# Fitting a nanobody to a bacterial nitroreductase

This site on a Pseudomonadota nitroreductase poses a problem of mixed chemistry. Leucines, isoleucines and prolines sit close to acidic side chains, so a binder has to cover greasy surface while accommodating charges and exposed backbone.

Target sequence: MGSGKMDEVRATDFAKDEFKALPDLVKEELEKHRRLYLSDPAAAHMWDPIAIGTPGGPVTCLLLHHKGRKSGEWRNTALQYYRFNGDILIVASRGGTEEPPVWSLNLEANPECRIQVGANGSEATARVITGEERKPYWDFISTEQPAQAEYQARCQREIPIIALDLPEGVTL

Starting nanobody (VHH): QVQLQESGGGLVQAGGSLRLSCAASGNTDSIYWMGWYRQAPGKEREFVAAISRDGRTDYADSVKGRFTISRDNAKNTVYLQMNSLKPEDTAVYYCASGLLRYWGQGTQVTVSS

Predicted structure:
């Protein structure tokens, strides 16, 4: 029987500190994309995460503006987003770590945010998709981005799916 | 799936050199950066070096100037040239990729005084 695949990567082995353990060159690629979203949002909208080691080709990204729960200062984060059932969705996976991404904790404390989808922006309100409603959203998301299912398998927490509700009459 | 296989470990005297290799196989689309981590007995696994697809490199402070990472994209293989080895470099060295999703089985490096 040899050690098998489970011995090589266990969900609990890296859940707490996995993001901190990434090389600086990976973190620099994420920062480069965030800065591109600030300077040329139309160019930043489609982004190929192959630059950080994620296959599957280019994905649509938004820039989320979220208020720091401790500092009260606005921060921004570039994120892949999905469209399903009339909703714009982001996923708080953080690569499958047990600790949630800081932006999701910020949205939990203050759901009022702003988003940019390419060059177009709007205020938005974050809403977590829960209960039985979640299953079809997750099925869609994990089909569109199979890596999300892998991230869920790496951690014990249920990864939140967050809808970004727009003001009445606003379309992005 | 990506499989990573390390080789090149062994016993070497302080001041000596070793070259580790990490060959990737399977769905190698996700090997855009590859890196080395090490774990000494009783210690946590720590970052050593990484190289991106376009050749950018990153090194832990403890190995800068002594270790050089390189890659051969045609062979999907990454190399770690370890010079001026010290007893504190003794560890199991692991290759990693894919946002730390893929790991090799490790190769032992032992540096004797």
């Amino acid at each position: 029987m040899g050690s098998g695949k489970m011995d090589e990567v266990r969900a609990t082995d890296f859940a707490k500190d996995e993001f901190k353990a990434l090389p600086d060159l990976v973190k620099e690629e994420l920062e480069k994309h965030r800065r591109l979203y600030l300077s040329d949002p139309a160019a930043a909208h489609m982004w190929d995460p192959i630059a950080i080691g994620t296959p599957g080709g280019p994905v649509t990204c938004l820039l989320l503006h979220h208020k720091g729960r401790k500092s009260g200062e606005w921060r921004n984060t570039a994120l892949q987003y999905y469209r399903f059932n009339g909703d714009i969705l982001i996923v708080a996976s953080r690569g499958g770590t047990e600790e949630p991404p800081v932006w999701s904790l910020n949205l939990e404390a203050n759901p009022e945010c702003r988003i940019q989808v390419g060059a177009n922006g709007s205020e938005a309100t974050a809403r977590v998709i829960t209960g039985e409603e979640r299953k079809p959203y997750w099925d869609f998301i994990s089909t569109e981005q199979p890596a999300q299912a892998e991230y869920q398998a790496r951690c014990q927490r249920e990864i939140p799916i967050i809808a970004l509700d727009l003001p009445e009459g606003v379309t992005l | 799936q990506v499989q990573l296989q390390e080789s090149g470990g062994g016993l070497v005297q302080a001041g000596g050199s070793l070259r580790l290799s990490c060959a990737a196989s399977g769905n190698t689309d996700s090997i855009y950066w590859m890196g080395w981590y090490r774990q000494a007995p009783g210690k946590e696994r720590e970052f050593v070096a990484a190289i991106s697809r376009d050749g950018r490199t990153d090194y832990a402070d403890s190995v800068k100037g002594r270790f050089t990472i390189s890659r051969d994209n045609a062979k999907n293989t990454v190399y770690l040239q370890m010079n001026s080895l010290k007893p504190e470099d003794t560890a199991v060295y692991y290759c990693a990729s894919g946002l730390l999703r893929y790991w090799g089985q490790g190769t032992q490096v032992t540096v004797s005084s």

Numbering is sequential along each chain, with no antibody scheme applied. All structures and outcomes here are model predictions, not laboratory measurements. Each design makes one substitution in the baseline, the best nanobody so far.

## CDR2 and the target's Asp24 and Leu25

Changing aspartate 58 to tryptophan is predicted to be severely damaging. The aspartate lies against the target's Asp24 and, despite their like charges, hydrogen-bonds to its backbone. With tryptophan, the model cannot place the nanobody reliably, suggesting that a small polar group matters more here than relief of repulsion.

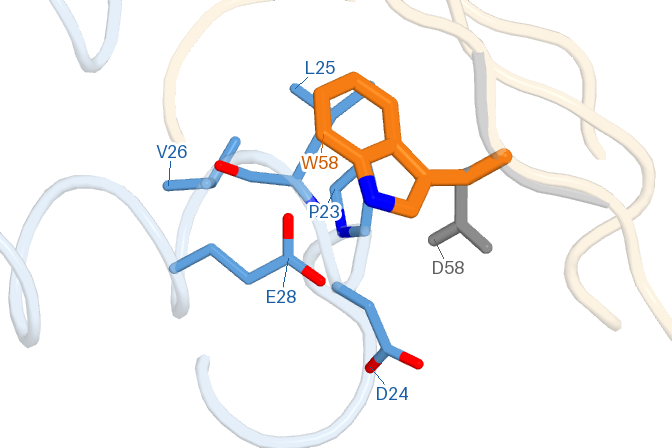
Aspartate 58 to tryptophan, overlaid on the earlier pose near target Asp24 and Leu25, with the old side chain gray, the new one orange and target residues blue. These views use one predicted model apiece and draw its polar contacts as dashes; the text goes by what most predictions agree on, which may be fewer bonds.

Threonine 57 to serine is predicted to be neutral. Both residues only graze the target's Leu25, so the missing methyl group probably does little. Binder Asp58 adds a hydrogen bond to that leucine's backbone, but the baseline stays.

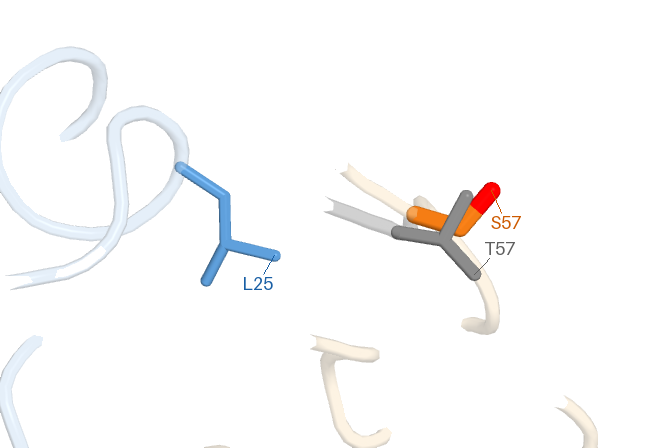
Threonine 57 to serine beside target Leu25.

With serine 52 to methionine, the design scores about level with the baseline. Serine contacts the target's Leu25, and methionine extends to Val26 as well. However, the nanobody moves, separating its Trp33 from target Leu25 and its Asp58 from target Asp24. Gains and losses may cancel, and serine stays.

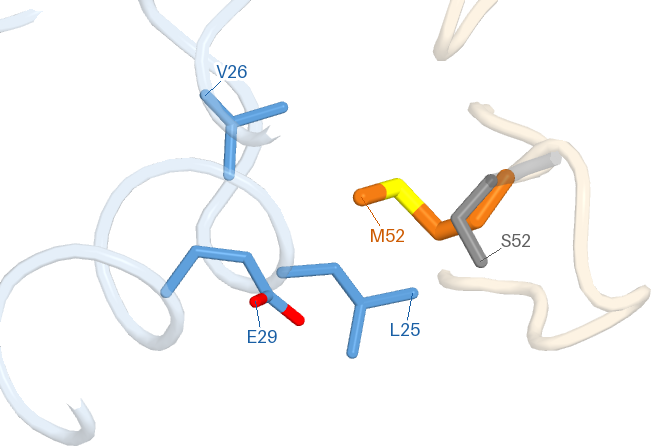
Serine 52 to methionine with target Leu25, Val26 and Glu29.

## CDR1 and the target's Ile50 to Pro55 loop

Tyrosine 32 to leucine gives a poorer predicted binder. Tyrosine rests against the target's Ile50, while leucine reaches both Ile50 and Ala51, so the contacts do not explain the drop. A flat ring may simply fit this loop better than a branched chain.

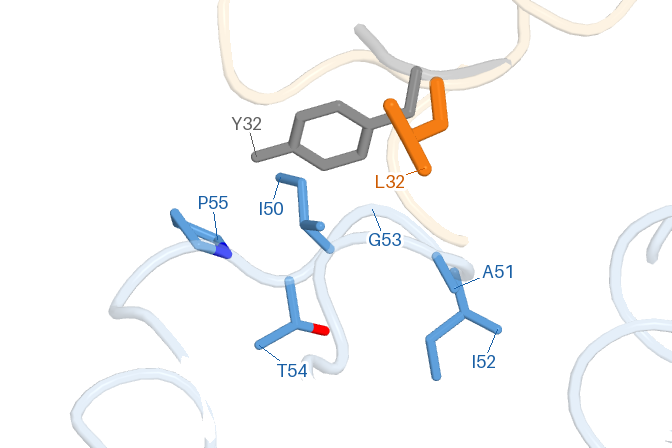
Tyrosine 32 to leucine along the target loop from Ile50 to Pro55.

Aspartate 29 to glutamate is predicted to be tolerated, with no real gain. Either acid just brushes the target's Ile50, and the extra methylene finds no new partner. The starting nanobody remains the baseline.

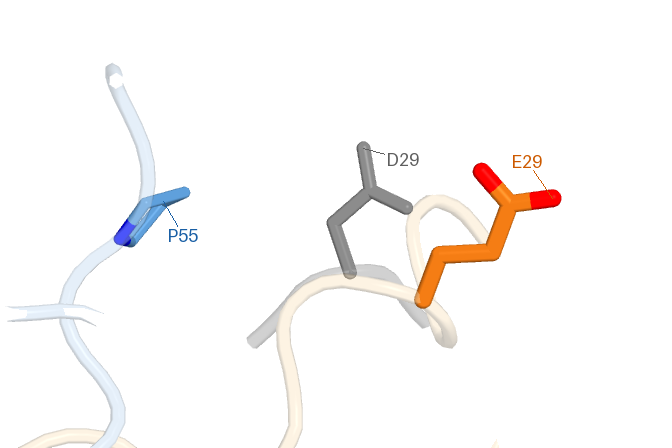
Aspartate 29 to glutamate near target Pro55.

## CDR3 at the target's Glu150 helix, then CDR1

Arginine 101 to glutamine is predicted to be advantageous and becomes the baseline. Arginine forms a salt bridge with the target's Glu150 but also presses against its positively charged Arg154. Glutamine gives up the bridge and keeps the Arg154 contact. The nanobody repositions, and its Asp58 gains a hydrogen bond to the backbone of target Leu25. Removing repulsion between the arginines plausibly outweighs the lost bridge.

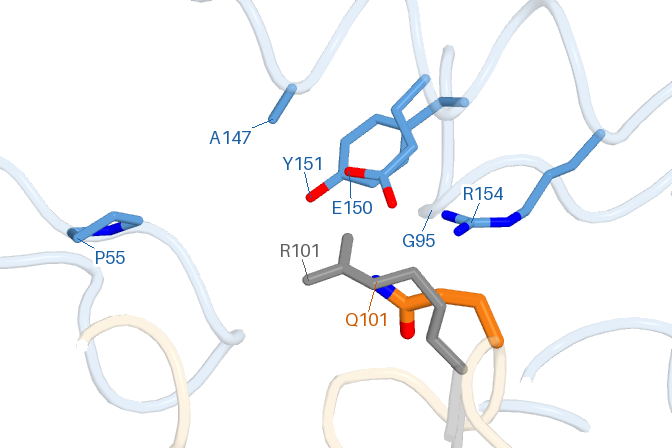
Arginine 101 to glutamine near target Glu150, Tyr151 and Arg154.

Isoleucine 31 to threonine scores above this new baseline and is also carried forward. Neither side chain touches the target consistently, so the effect is probably indirect, perhaps through the shape of CDR1. Binder Asn27 now meets target Pro55, and binder Asp29 meets Ile50 and Pro55. In exchange, the binder's Ser30, Tyr32 and Arg56 let go of target Pro55, Glu29 and Glu28, respectively.

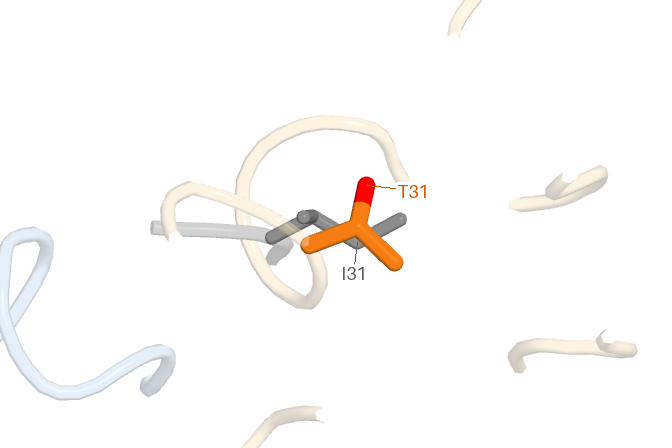
Isoleucine 31 to threonine, with no target residue close enough to draw.

## The nonpolar patch from target Ala21 to Val26

Leucine 100 to phenylalanine is predicted to be strongly deleterious. Leucine sits against the target's Ala21 and Leu22, with its backbone hydrogen-bonded to target Arg154. Phenylalanine keeps the nonpolar contacts but loses that bond. The nanobody is displaced, and contacts in CDR1 and CDR2 go too, as though the ring cannot fit without moving everything else.

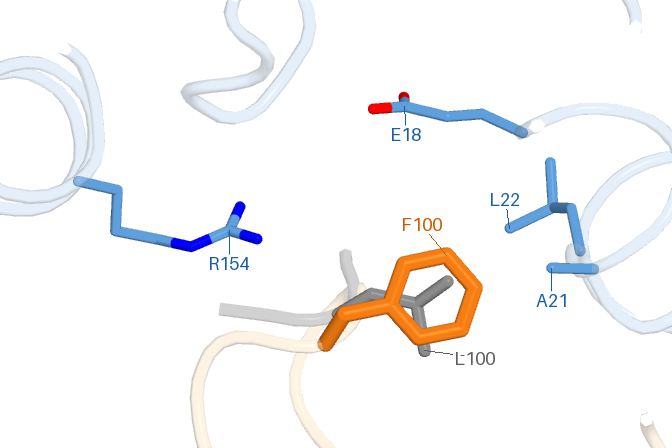
Leucine 100 to phenylalanine among target Glu18, Ala21, Leu22 and Arg154.

The design carrying tryptophan 33 to valine scores far below the baseline. The indole spans the target's Pro23, Leu25, Val26 and Ile52, whereas the valine variant has no dependable predicted binding mode. Valine is presumably too small to cover this broad hydrophobic surface.

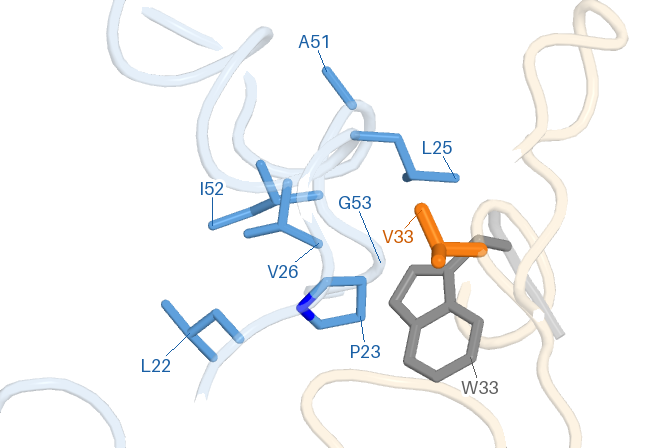
Tryptophan 33 to valine facing target Pro23, Leu25, Val26 and Ile52.

Leucine 100 to valine makes a much poorer predicted binder, and the model settles on no reliable arrangement. A shorter side chain, branched next to the backbone, may fail to reach the target's Ala21 and Leu22 while holding the bond to Arg154. Taken with phenylalanine, this suggests that the position needs leucine's shape as well as its hydrophobicity.

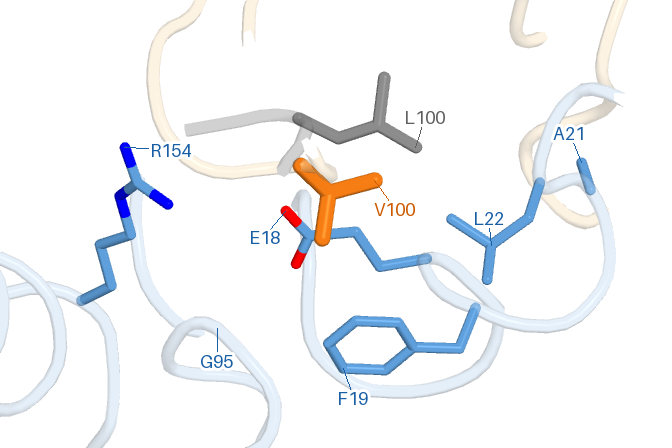
Leucine 100 to valine near target Ala21, Leu22 and Arg154.

## The CDR loops around that patch

Serine 30 to threonine leaves predicted binding essentially unchanged. Serine skims the target's Gly53 and Pro55, while threonine sits more firmly on Pro55. Framework Gln39 and Arg45 pick up target Asp13, but binder Asn27, Asp29 and Gln101 lose target Pro55, Ile50 and Tyr151, respectively. This looks like an even trade and is not kept.

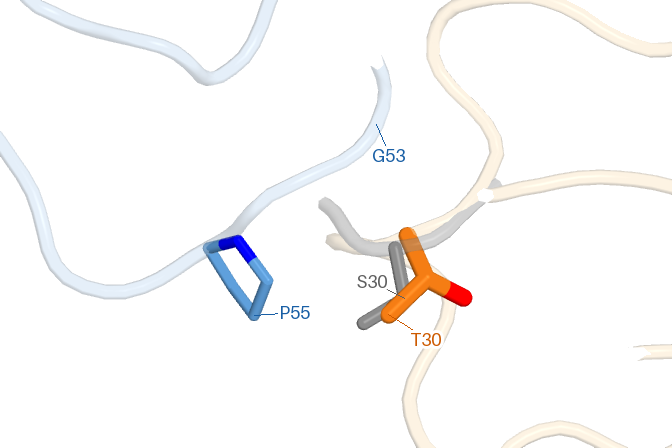
Serine 30 to threonine beside target Gly53 and Pro55.

Aspartate 58 to leucine is predicted to be highly damaging. In this baseline, the aspartate hydrogen-bonds to the backbone of both Asp24 and Leu25 on the target. Leucine cannot do that and, like tryptophan, leaves the docking uncertain. Since both replacements lack the carboxylate, lost hydrogen bonding is the likely common cause.

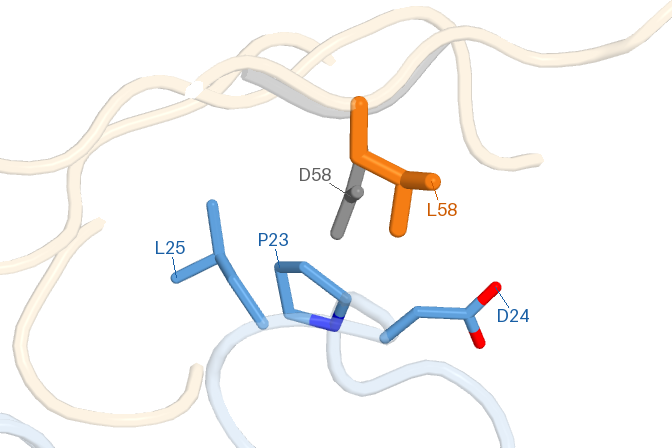
Aspartate 58 to leucine, overlaid on the earlier pose with target Pro23, Asp24 and Leu25.

Tyrosine 32 to leucine, repeated on the current baseline, scores far below it. Tyrosine now covers the target's Ile50 and Ala51. Leucine keeps Ile50 but trades Ala51 for Gly53, and binder Asp29 loses target Ile50 and Pro55. The ring may help support the CDR1 arrangement seen with Thr31, which would account for the larger penalty.

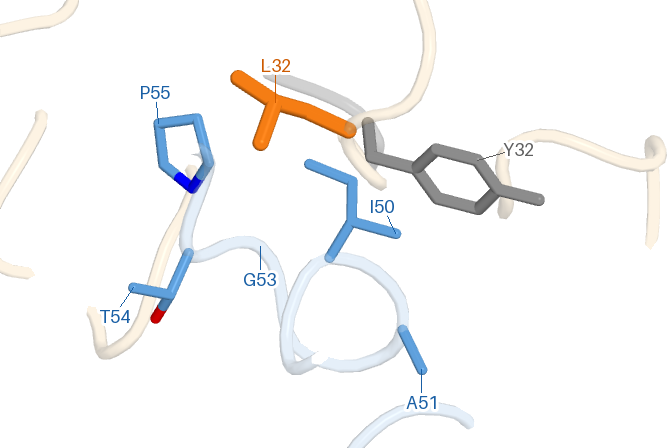
Tyrosine 32 to leucine near target Ile50, Ala51, Gly53 and Pro55.

With tyrosine 102 to tryptophan, the design is a far poorer predicted binder. Tyrosine lies against the target's Glu150 and hydrogen-bonds to it, while tryptophan only grazes target Gly53. The nanobody reorients, its Asp29, Trp33 and Leu99 losing target Pro55, Ile52 and Gly95, respectively. A new salt bridge from framework Arg45 to target Asp13 does not compensate. Tyrosine's size and hydroxyl probably both suit this spot.

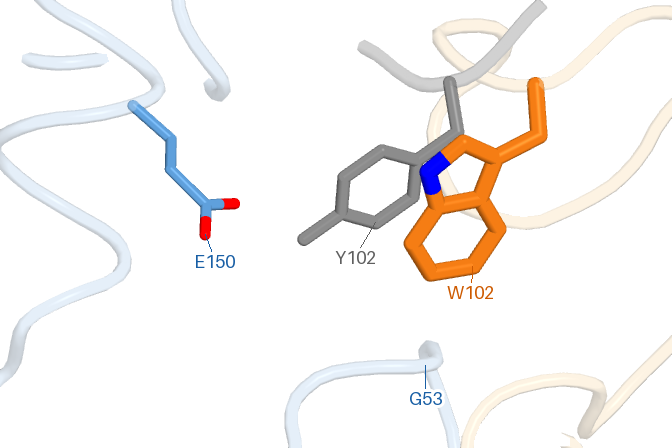
Tyrosine 102 to tryptophan with target Gly53 and Glu150.

Aspartate 29 to phenylalanine is predicted to be severely deleterious. Aspartate contacts the target's Ile50 and Pro55, yet the greasier ring finds no lasting partner. The nanobody moves and its Asn27 also leaves Pro55, although CDR2 both gains and loses contacts. Since glutamate is tolerated on the starting baseline, CDR1 may need a polar residue here to hold its shape.

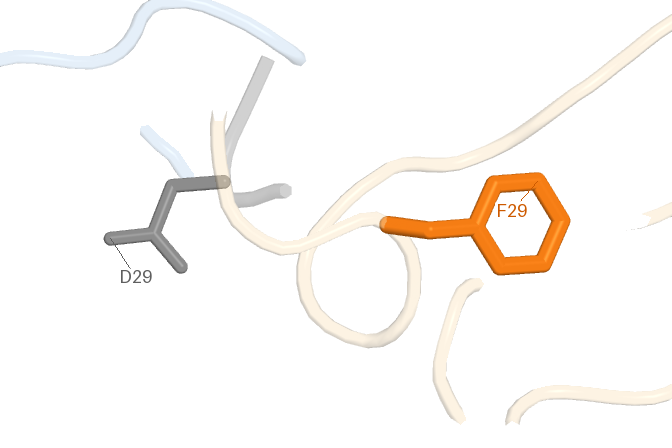
Aspartate 29 to phenylalanine, with the old binder overlaid on the new pose and no target residue close enough to draw.

Serine 52 to lysine scores below the baseline. Serine now makes only glancing contact with the target's Leu25, whereas lysine leans on it and forms a salt bridge with target Glu29. The complex rearranges: binder Arg56 switches from Glu29 to Glu28, and binder Asn27 and Trp33 lose target Pro55 and Ile52. Methionine is tolerated on the starting baseline, so competition with Arg56 seems a likelier cause than length.

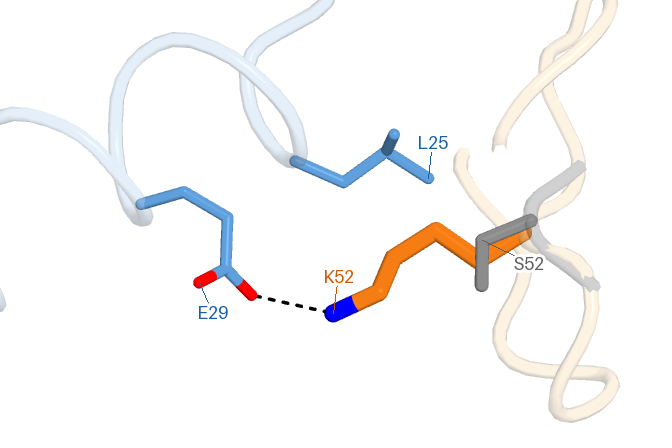
Serine 52 to lysine beside target Leu25 and Glu29.

## What this target wants from a binder

The best design combines arginine 101 to glutamine with isoleucine 31 to threonine. It is a far better predicted binder than the starting nanobody, with a confidently modelled interface.

Final sequence: QVQLQESGGGLVQAGGSLRLSCAASGNTDSTYWMGWYRQAPGKEREFVAAISRDGRTDYADSVKGRFTISRDNAKNTVYLQMNSLKPEDTAVYYCASGLLQYWGQGTQVTVSS

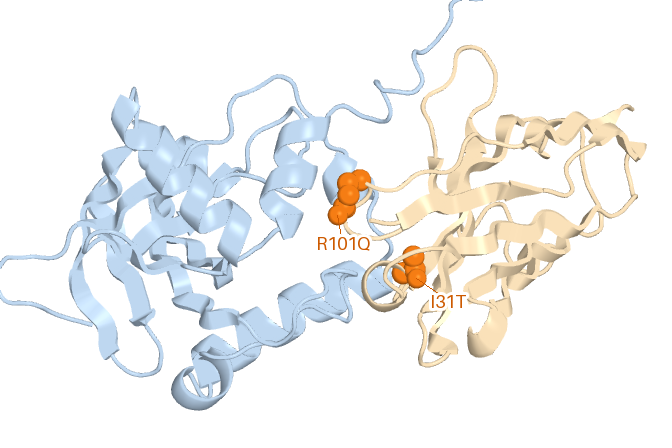
The whole final complex, with the target pale blue, the binder pale orange and side chains that differ from the start as orange spheres.

The predictions favor a closely fitted hydrophobic center: the binder's broad Trp33 over target Pro23, Leu25, Val26 and Ile52, its Leu100 against Ala21 and Leu22, and its Tyr32 ring on Ile50 and Ala51. Binder Leu99 and framework Tyr37, Arg45 and Phe47 also make contact, though none is varied here.

Around that center, they favor well-placed polar groups. Binder Asp58 hydrogen-bonds to the target backbone and Arg56 pairs with target Glu29. Tyr102 and the uncharged Gln101 both hydrogen-bond to target Glu150 in the final model. In CDR1, the preference is for a polar residue at 29 and threonine over isoleucine at 31, while positions 30 and 57 accept serine or threonine.

They disfavor hydrophobic replacements for the binder's aspartates 29 and 58, a smaller residue at 33, leucine at 32, resizing Leu100, enlarging Tyr102 and positive charge at 52 or 101. Even a salt bridge is worth judging by what it displaces and which charges sit beside it.